Student: The site on this putative head tail joining protein is largely helical, with nonpolar side chains lying among charged and polar ones. How does a helical minibinder cover the greasy parts without stripping water from groups that need it?

The target sequence is: MIVSLEEIKEYLRLEADYKEDDNLLLSLLKAAEEDLENRTGKVFNETNKSELVSLYVKMYVAEQYEKRGATESNSEKVRFVLESIISQISICSRY

The starting binder, 84 residues long, is: MSEKELIEAMKEFIKAQKKLINFGDDEEYIEKKKKFLEEQQKGAKEAEKDPDWLDDIVKTVKEMAKMTDKILKAAQARHAKKNQ

Folding the sequences together gives this model.
Amino acid sequence: MIVSLEEIKEYLRLEADYKEDDNLLLSLLKAAEEDLENRTGKVFNETNKSELVSLYVKMYVAEQYEKRGATESNSEKVRFVLESIISQISICSRY
Amino acid sequence: MSEKELIEAMKEFIKAQKKLINFGDDEEYIEKKKKFLEEQQKGAKEAEKDPDWLDDIVKTVKEMAKMTDKILKAAQARHAKKNQ
Repeated sequence: MIVSLEEIKEYLRLEADYKEDDNLLLSLLKAAEEDLENRTGKVFNETNKSELVSLYVKMYVAEQYEKRGATESNSEKVRFVLESIISQISICSRY
Repeated sequence: MSEKELIEAMKEFIKAQKKLINFGDDEEYIEKKKKFLEEQQKGAKEAEKDPDWLDDIVKTVKEMAKMTDKILKAAQARHAKKNQ
């Protein structure tokens, strides 16, 4: 697991004891990891993760979590940044 | 994501990029970085023309490209030195 449930809750500014969305957040974390694997062809874990990989997962989950009740215009801009992170990860073979 | 959250994420990306300033010095790496810089510069130019992209977001996109340019120049300098 690249980003823990505790870490993503902190990123989203959720209280640690707010457990109502735990299953949703875990599903989104899994989806983010699958998307990353599909786009890079690499499998990431605790031993080979980096700040860029963690940022990708966090941004992916934050966008999906926040838009689950409504669609907003910033999705295009988030995608631009996500694509930039993917490009950088792909260039650096150490990821 | 809100505008502020997006800008904060882009700044975290720039910080992560900066840690790569000394990574890589072969021709393949340099060529990939040149392509990446071109894509970032194209994206910044398109964002600048789009009224939906607010000035603070466009400024930060340009900062991302500037960091990539610095990394590319450092890699080119190391490559040239290695081949002298």

Tutor: Comparing variants helps, with each trial judged against the incumbent, the best design so far. All structures and binding effects here are inferred by computation, not observed in an experiment.

Student: What does K15E/F23A do to the starting binder?

Tutor: Predicted binding is about the same, so the start remains the incumbent. Position 15, in the binder's first helix, makes no lasting target contact with either charge. Loop residue Phe23 rests on the target's Cys92 and Arg94, whereas alanine only grazes Cys92 and Ser93. The ring's contacts appear to be worth little.

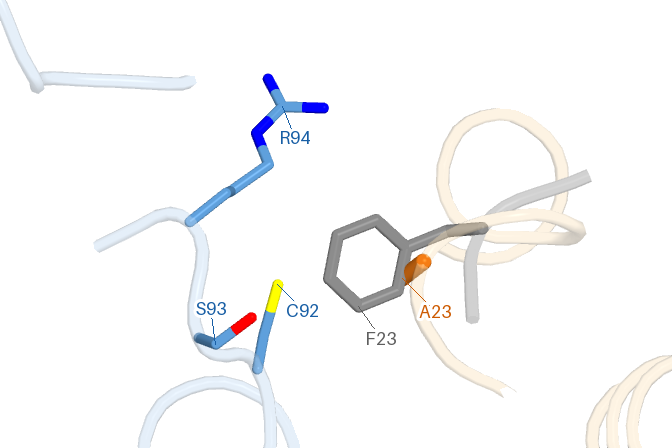
F23A is shown with the old side chain in gray, the new one in orange, and target Cys92, Ser93 and Arg94 in blue. These views use one predicted model apiece and draw its polar contacts as dashes; some don't hold up in repeat predictions, and the text doesn't count them.

Student: How does E12F/F36I fare?

Tutor: It is computed to be highly unfavorable. In the incumbent, Glu12 in the first helix lies against target Leu55, and Phe36 in the second covers target Ser84, Ser87, Gln88 and Ile91. The variant cannot be placed reliably on the target, so its contacts are unknown. Losing the broad ring might be costly, but either change could be responsible.

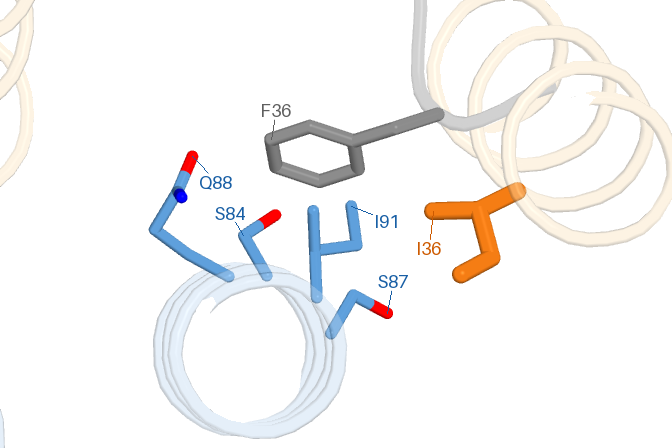
F36I is shown near target Ser84, Ser87, Gln88 and Ile91, with the variant overlaid on the earlier design's pose.

Student: What about A16I/L54P?

Tutor: This variant is predicted to bind more tightly and becomes the incumbent. Ala16, in the first helix, reaches only target Leu52, while isoleucine also meets Glu51 and Leu55, plausibly burying more nonpolar surface. In a binder loop, Pro54 settles against target Lys77, where leucine has no steady contact. Both may help, even though binder Lys19 and Leu20 lose some packing.

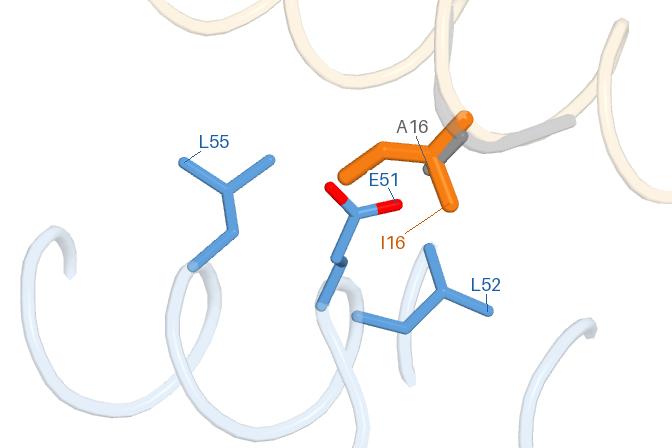
A16I is shown with target Glu51, Leu52 and Leu55.

Student: And K32F/V61M?

Tutor: Predicted binding hardly moves, and neither change is kept. In the second helix, Phe32 adds target Ser87 and Gln88 to lysine's contact with Ile91. In the third, Met61 meets target Phe80 just as valine does. Binder Phe13, Lys33 and Phe36 each give up some packing, so contact may simply be redistributed.

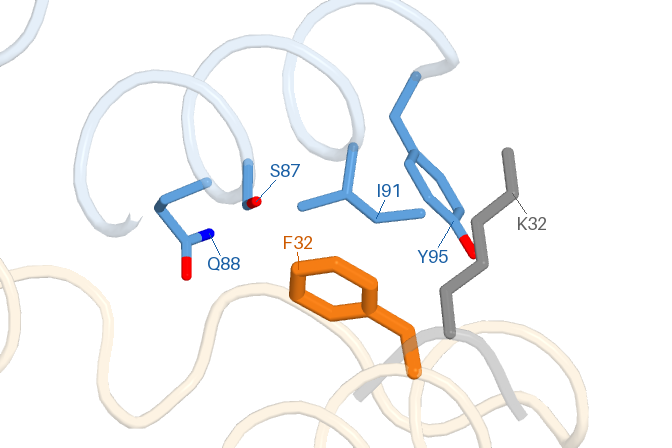
K32F appears beside target Ser87, Gln88, Ile91 and Tyr95.

Student: What happens with L6F/E39Y?

Tutor: Predicted binding is much weaker. Leu6, in the first helix, sits against target Lys77 and Val78, and phenylalanine also reaches Met59 and Val81. In the second helix, Glu39 skims target Ser87, while tyrosine lies on Phe80 and Glu83. However, the binder's Met1, Ile16 and Pro54 all lose contacts. The added bulk may disturb the fit, though neither ring can be singled out.

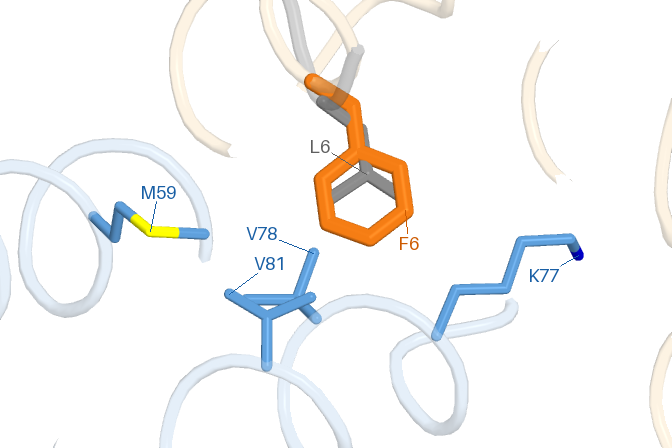
L6F is shown among target Met59, Lys77, Val78 and Val81.

Student: How does S2G/F23I compare?

Tutor: It is computed to be roughly neutral, so the incumbent stays. Serine and glycine at loop position 2 both just brush target Glu66 and Asn74. Ile23 keeps target Cys92 and trades Arg94 for Tyr95. Other binder residues gain contact with Tyr95 or lose it with target Ile91, perhaps an even exchange.

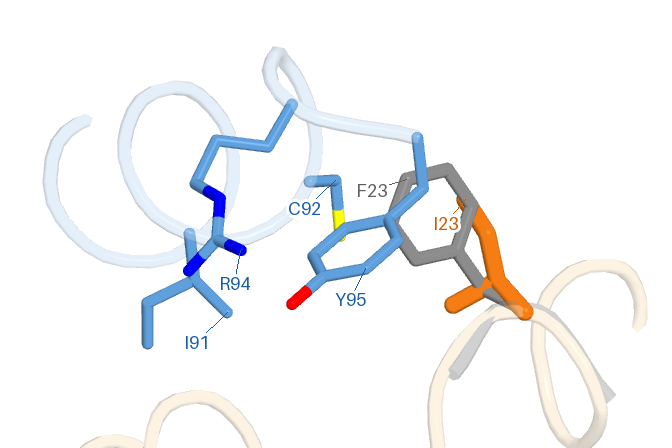
F23I is shown with target Ile91, Cys92, Arg94 and Tyr95.

Student: What comes of E3R/K33L?

Tutor: Predicted binding is stronger, and both changes are carried forward. Position 3, early in the first helix, scarcely meets target Asn74 either way. In the second helix, Leu33 keeps lysine's packing on target Ile91 but gives up its hydrogen bond to Gln88. Binder Gln17 now bonds to that glutamine, and Leu20 rests on target Gln88 and Cys92. Leucine may suit this partly nonpolar patch, although the charge reversal at position 3 could also contribute.

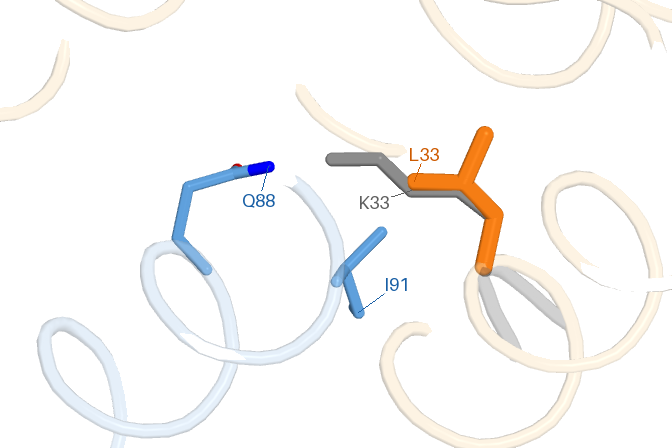
K33L appears beside target Gln88 and Ile91.

Student: And I16T/L33K?

Tutor: That pair is predicted to bind far more weakly. Thr16, smaller and more polar than isoleucine, keeps target Leu52 but loses Glu51 and Leu55. Lys33 regains its hydrogen bond to target Gln88 as binder Gln17 loses its own. This fits a preference for nonpolar side chains at these positions, without showing how the cost divides.

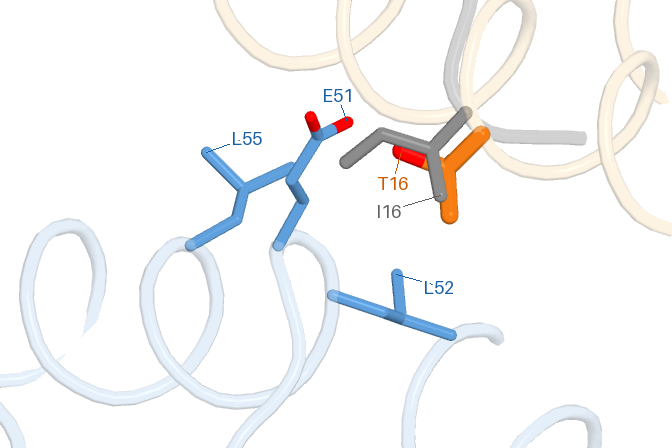
I16T is shown with target Glu51, Leu52 and Leu55.

Student: What does L6S/E12D do?

Tutor: It is computed to be strongly unfavorable. Ser6 only grazes target Asn74 and Val78, giving up leucine's packing on Lys77 and Val78. Asp12 still meets target Leu55 and avoids glutamate's close approach to the like charge of Glu51. The missing leucine therefore looks the likelier cause.

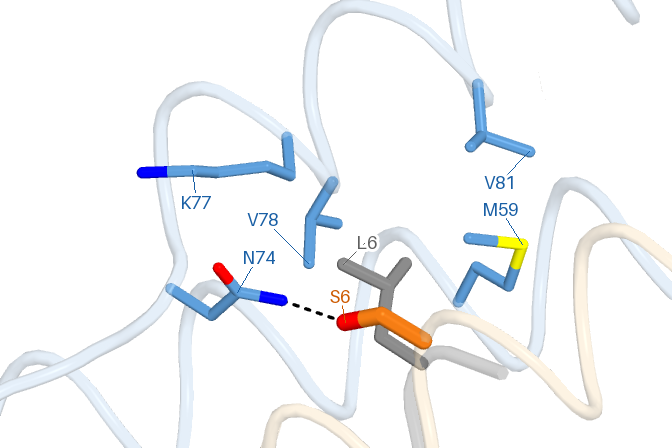
L6S is shown among target Met59, Asn74, Lys77, Val78 and Val81.

Student: How about A9M/L20Y, both in the first helix?

Tutor: Predicted binding is essentially level, and the incumbent stands. Met9 adds target Tyr11 to alanine's contact with Met59. Tyr20 keeps target Cys92 and swaps Gln88 for Leu52. The salt bridge from binder Glu8 to target Arg13 disappears, which may offset any gain in packing.

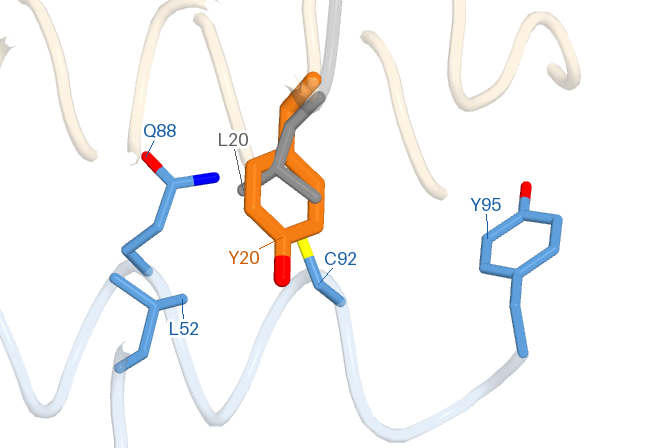
L20Y appears with target Leu52, Gln88, Cys92 and Tyr95.

Student: And A9L/E12I?

Tutor: This too is computed to be about neutral and is set aside. Leu9 reaches target Tyr11 as well as Met59, and Ile12 holds target Leu55 without putting a negative charge near Glu51. But binder Glu8 again loses its salt bridge, and Met1 leaves target Met59. Position 9 seems to accept a larger nonpolar group without clear benefit.

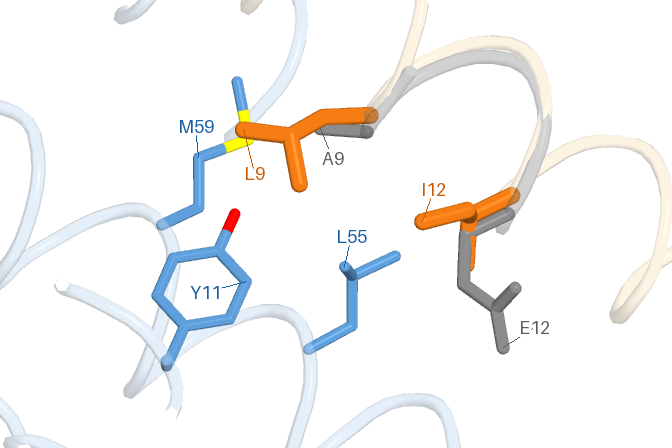
A9L/E12I is shown with target Tyr11, Leu55 and Met59.

Student: What is the outcome of L6T/E12F?

Tutor: Much weaker binding is predicted. Thr6 hydrogen-bonds to target Asn74 and keeps Lys77, but loses Val78. Phe12 lies on target Leu55, which binder Ile16 no longer reaches. A polar bond may be poor compensation for leucine's packing, and the ring may crowd out Ile16. Both trials containing E12F fare badly, so it remains a suspect too.

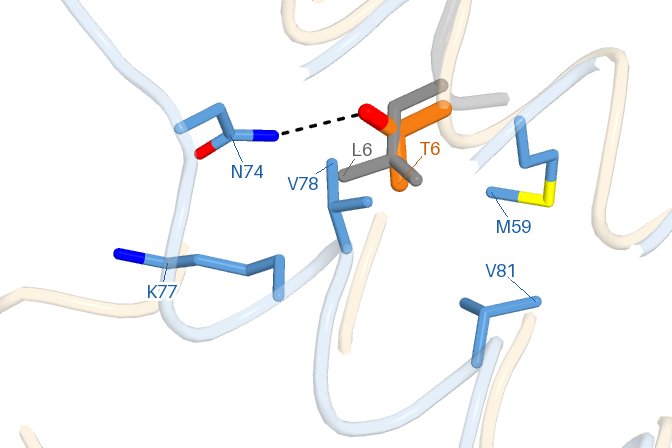
L6T is shown among target Met59, Asn74, Lys77, Val78 and Val81.

Student: Where does F23A/G43A rank?

Tutor: It is predicted to bind about as tightly as the incumbent, which stays. Ala23 loses the ring's contact with target Cys92 and merely skims Tyr95. In the second helix, Ala43 puts a methyl group on target Phe80, which glycine hardly reaches. The effects may be small, or may cancel.

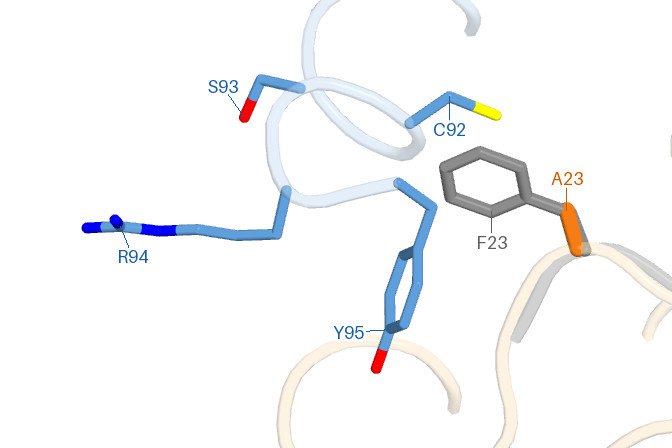
F23A appears beside target Cys92, Ser93, Arg94 and Tyr95.

Student: What about E12D/E39R?

Tutor: Predicted binding is little changed, so neither is adopted. Asp12 keeps target Leu55 while avoiding Glu51, and Arg39 turns a glancing contact with target Ser87 into a hydrogen bond. Exposed hydrogen bonds compete with water, which may explain the lack of gain. Since E12D is tolerated here, suspicion for the L6S/E12D result falls more firmly on serine.

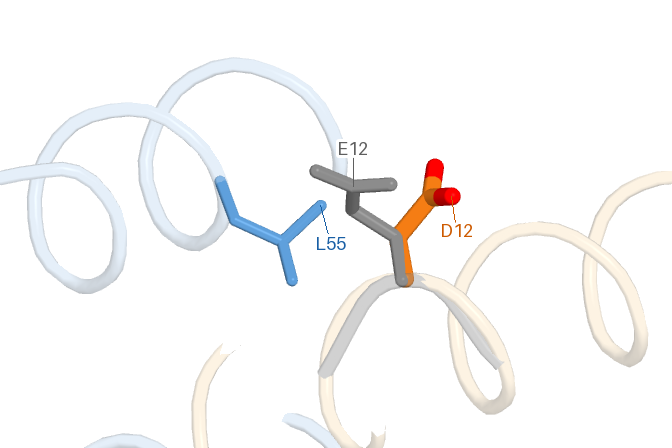
E12D is shown with target Leu55.

Student: How does L6P/F23S turn out?

Tutor: The pair is computed to be very unfavorable. Pro6 touches target Asn74 and Lys77 but loses Val78, Ser23 has no lasting contact, and binder Met1 lets go of target Ala62 and Glu63. Proline lacks a backbone amide hydrogen and may distort the start of the helix. As other trials tolerate losing Phe23, position 6 is the more probable cause.

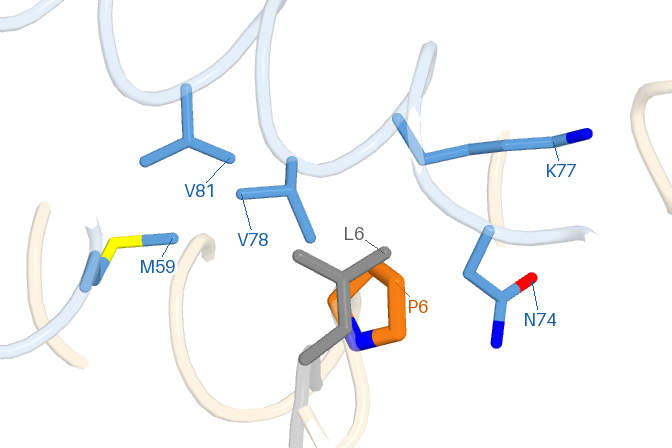
L6P is shown among target Met59, Asn74, Lys77, Val78 and Val81.

Student: And S2Y/A9E?

Tutor: Predicted binding is weaker. Tyr2, like serine, hardly engages the target. Glu9 keeps target Met59 and both touches and hydrogen-bonds to Tyr11, while binder Met1 loses target Ala62 and Glu63. Methionine and leucine are tolerated at position 9, so partly burying a charge seems a better explanation than size, though Tyr2 could also disturb its neighbor.

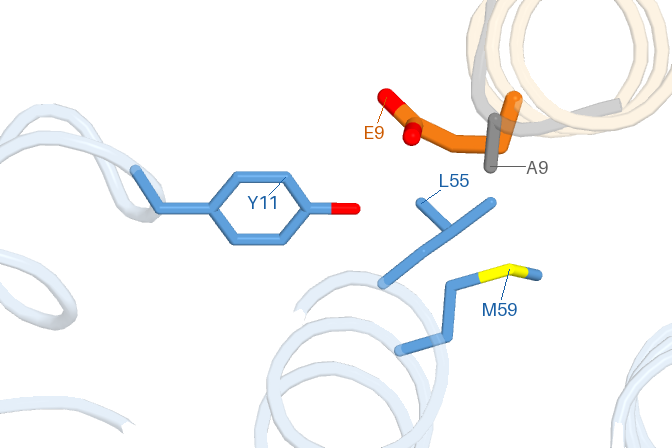
A9E appears with target Tyr11, Leu55 and Met59.

Student: What does E5K/F23A give?

Tutor: No appreciable change is predicted, and the incumbent holds. Glu5, in the first helix, sits near the like charge of target Glu66. Lysine lies against that glutamate and bonds to the backbone of target Tyr11, but approaches Arg13, apparently exchanging one repulsion for another. Ala23 again gives up packing on target Cys92.

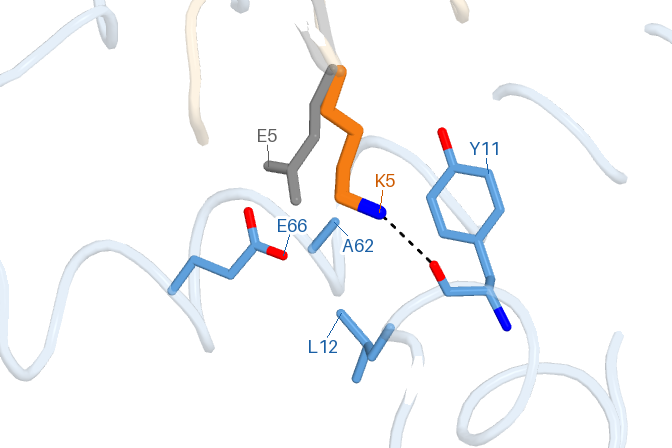
E5K is shown with target Tyr11, Leu12, Ala62 and Glu66.

Student: How does M1F/L33W fare?

Tutor: It is predicted to bind more weakly. At the binder's amino terminus, Phe1 keeps methionine's packing on target Met59, Ala62, Glu63 and Val78, while its backbone keeps the bond to Asn74 and trades Glu63 for Glu66 and Ser73. Trp33 touches target Gln88 as well as Ile91, but binder Leu20 loses target Cys92. The contacts do not clearly explain the decline.

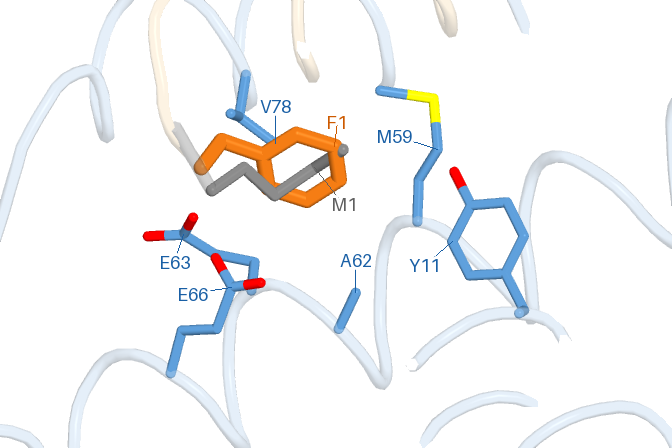
M1F is shown among target Tyr11, Met59, Ala62, Glu63, Glu66 and Val78.

Student: Which design is best overall?

Tutor: The one carrying E3R/A16I/K33L/L54P. It is predicted to bind far more tightly than the start, and its interface is modelled with confidence.

Its sequence is: MSRKELIEAMKEFIKIQKKLINFGDDEEYIEKLKKFLEEQQKGAKEAEKDPDWPDDIVKTVKEMAKMTDKILKAAQARHAKKNQ

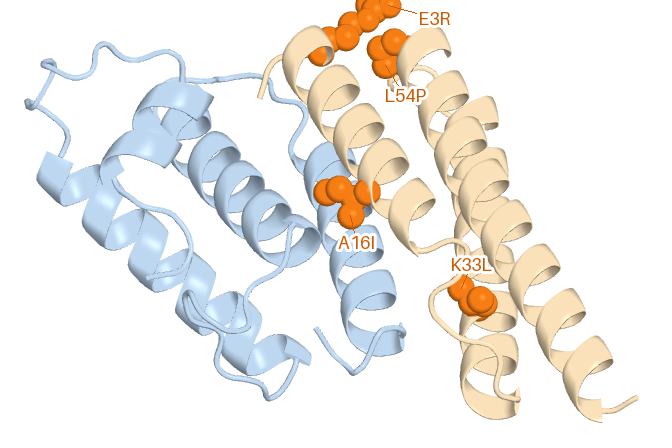
The whole final complex shows the target in pale blue, the binder in pale orange, and side chains that differ from the start as orange spheres.

Student: So what does this target want from a binder?

Tutor: The predictions favor nonpolar side chains sized to fit. The clearest case is binder Leu6, against target Lys77 and Val78, since every variant replacing it is computed to bind much more weakly. They also favor Ile16 over target Leu52 and Leu55, and Leu33 on target Ile91, with binder Gln17 satisfying target Gln88. Pro54 and Arg3 accompany those gains, and their shares are unresolved. Binder Met1, Phe13, Phe36 and Trp53 supply broad packing in the model, though none is tested alone.

The predictions are fairly indifferent to the binder's loop position 23, and to the charge changes tried at positions 5 and 15. They argue against polar, aromatic or proline residues at 6 and, less certainly, against glutamate at 9, threonine at 16, rings at 1, 12 and 33, and removing the ring at 36. Above all, they favor added contact only when the main packing around it survives.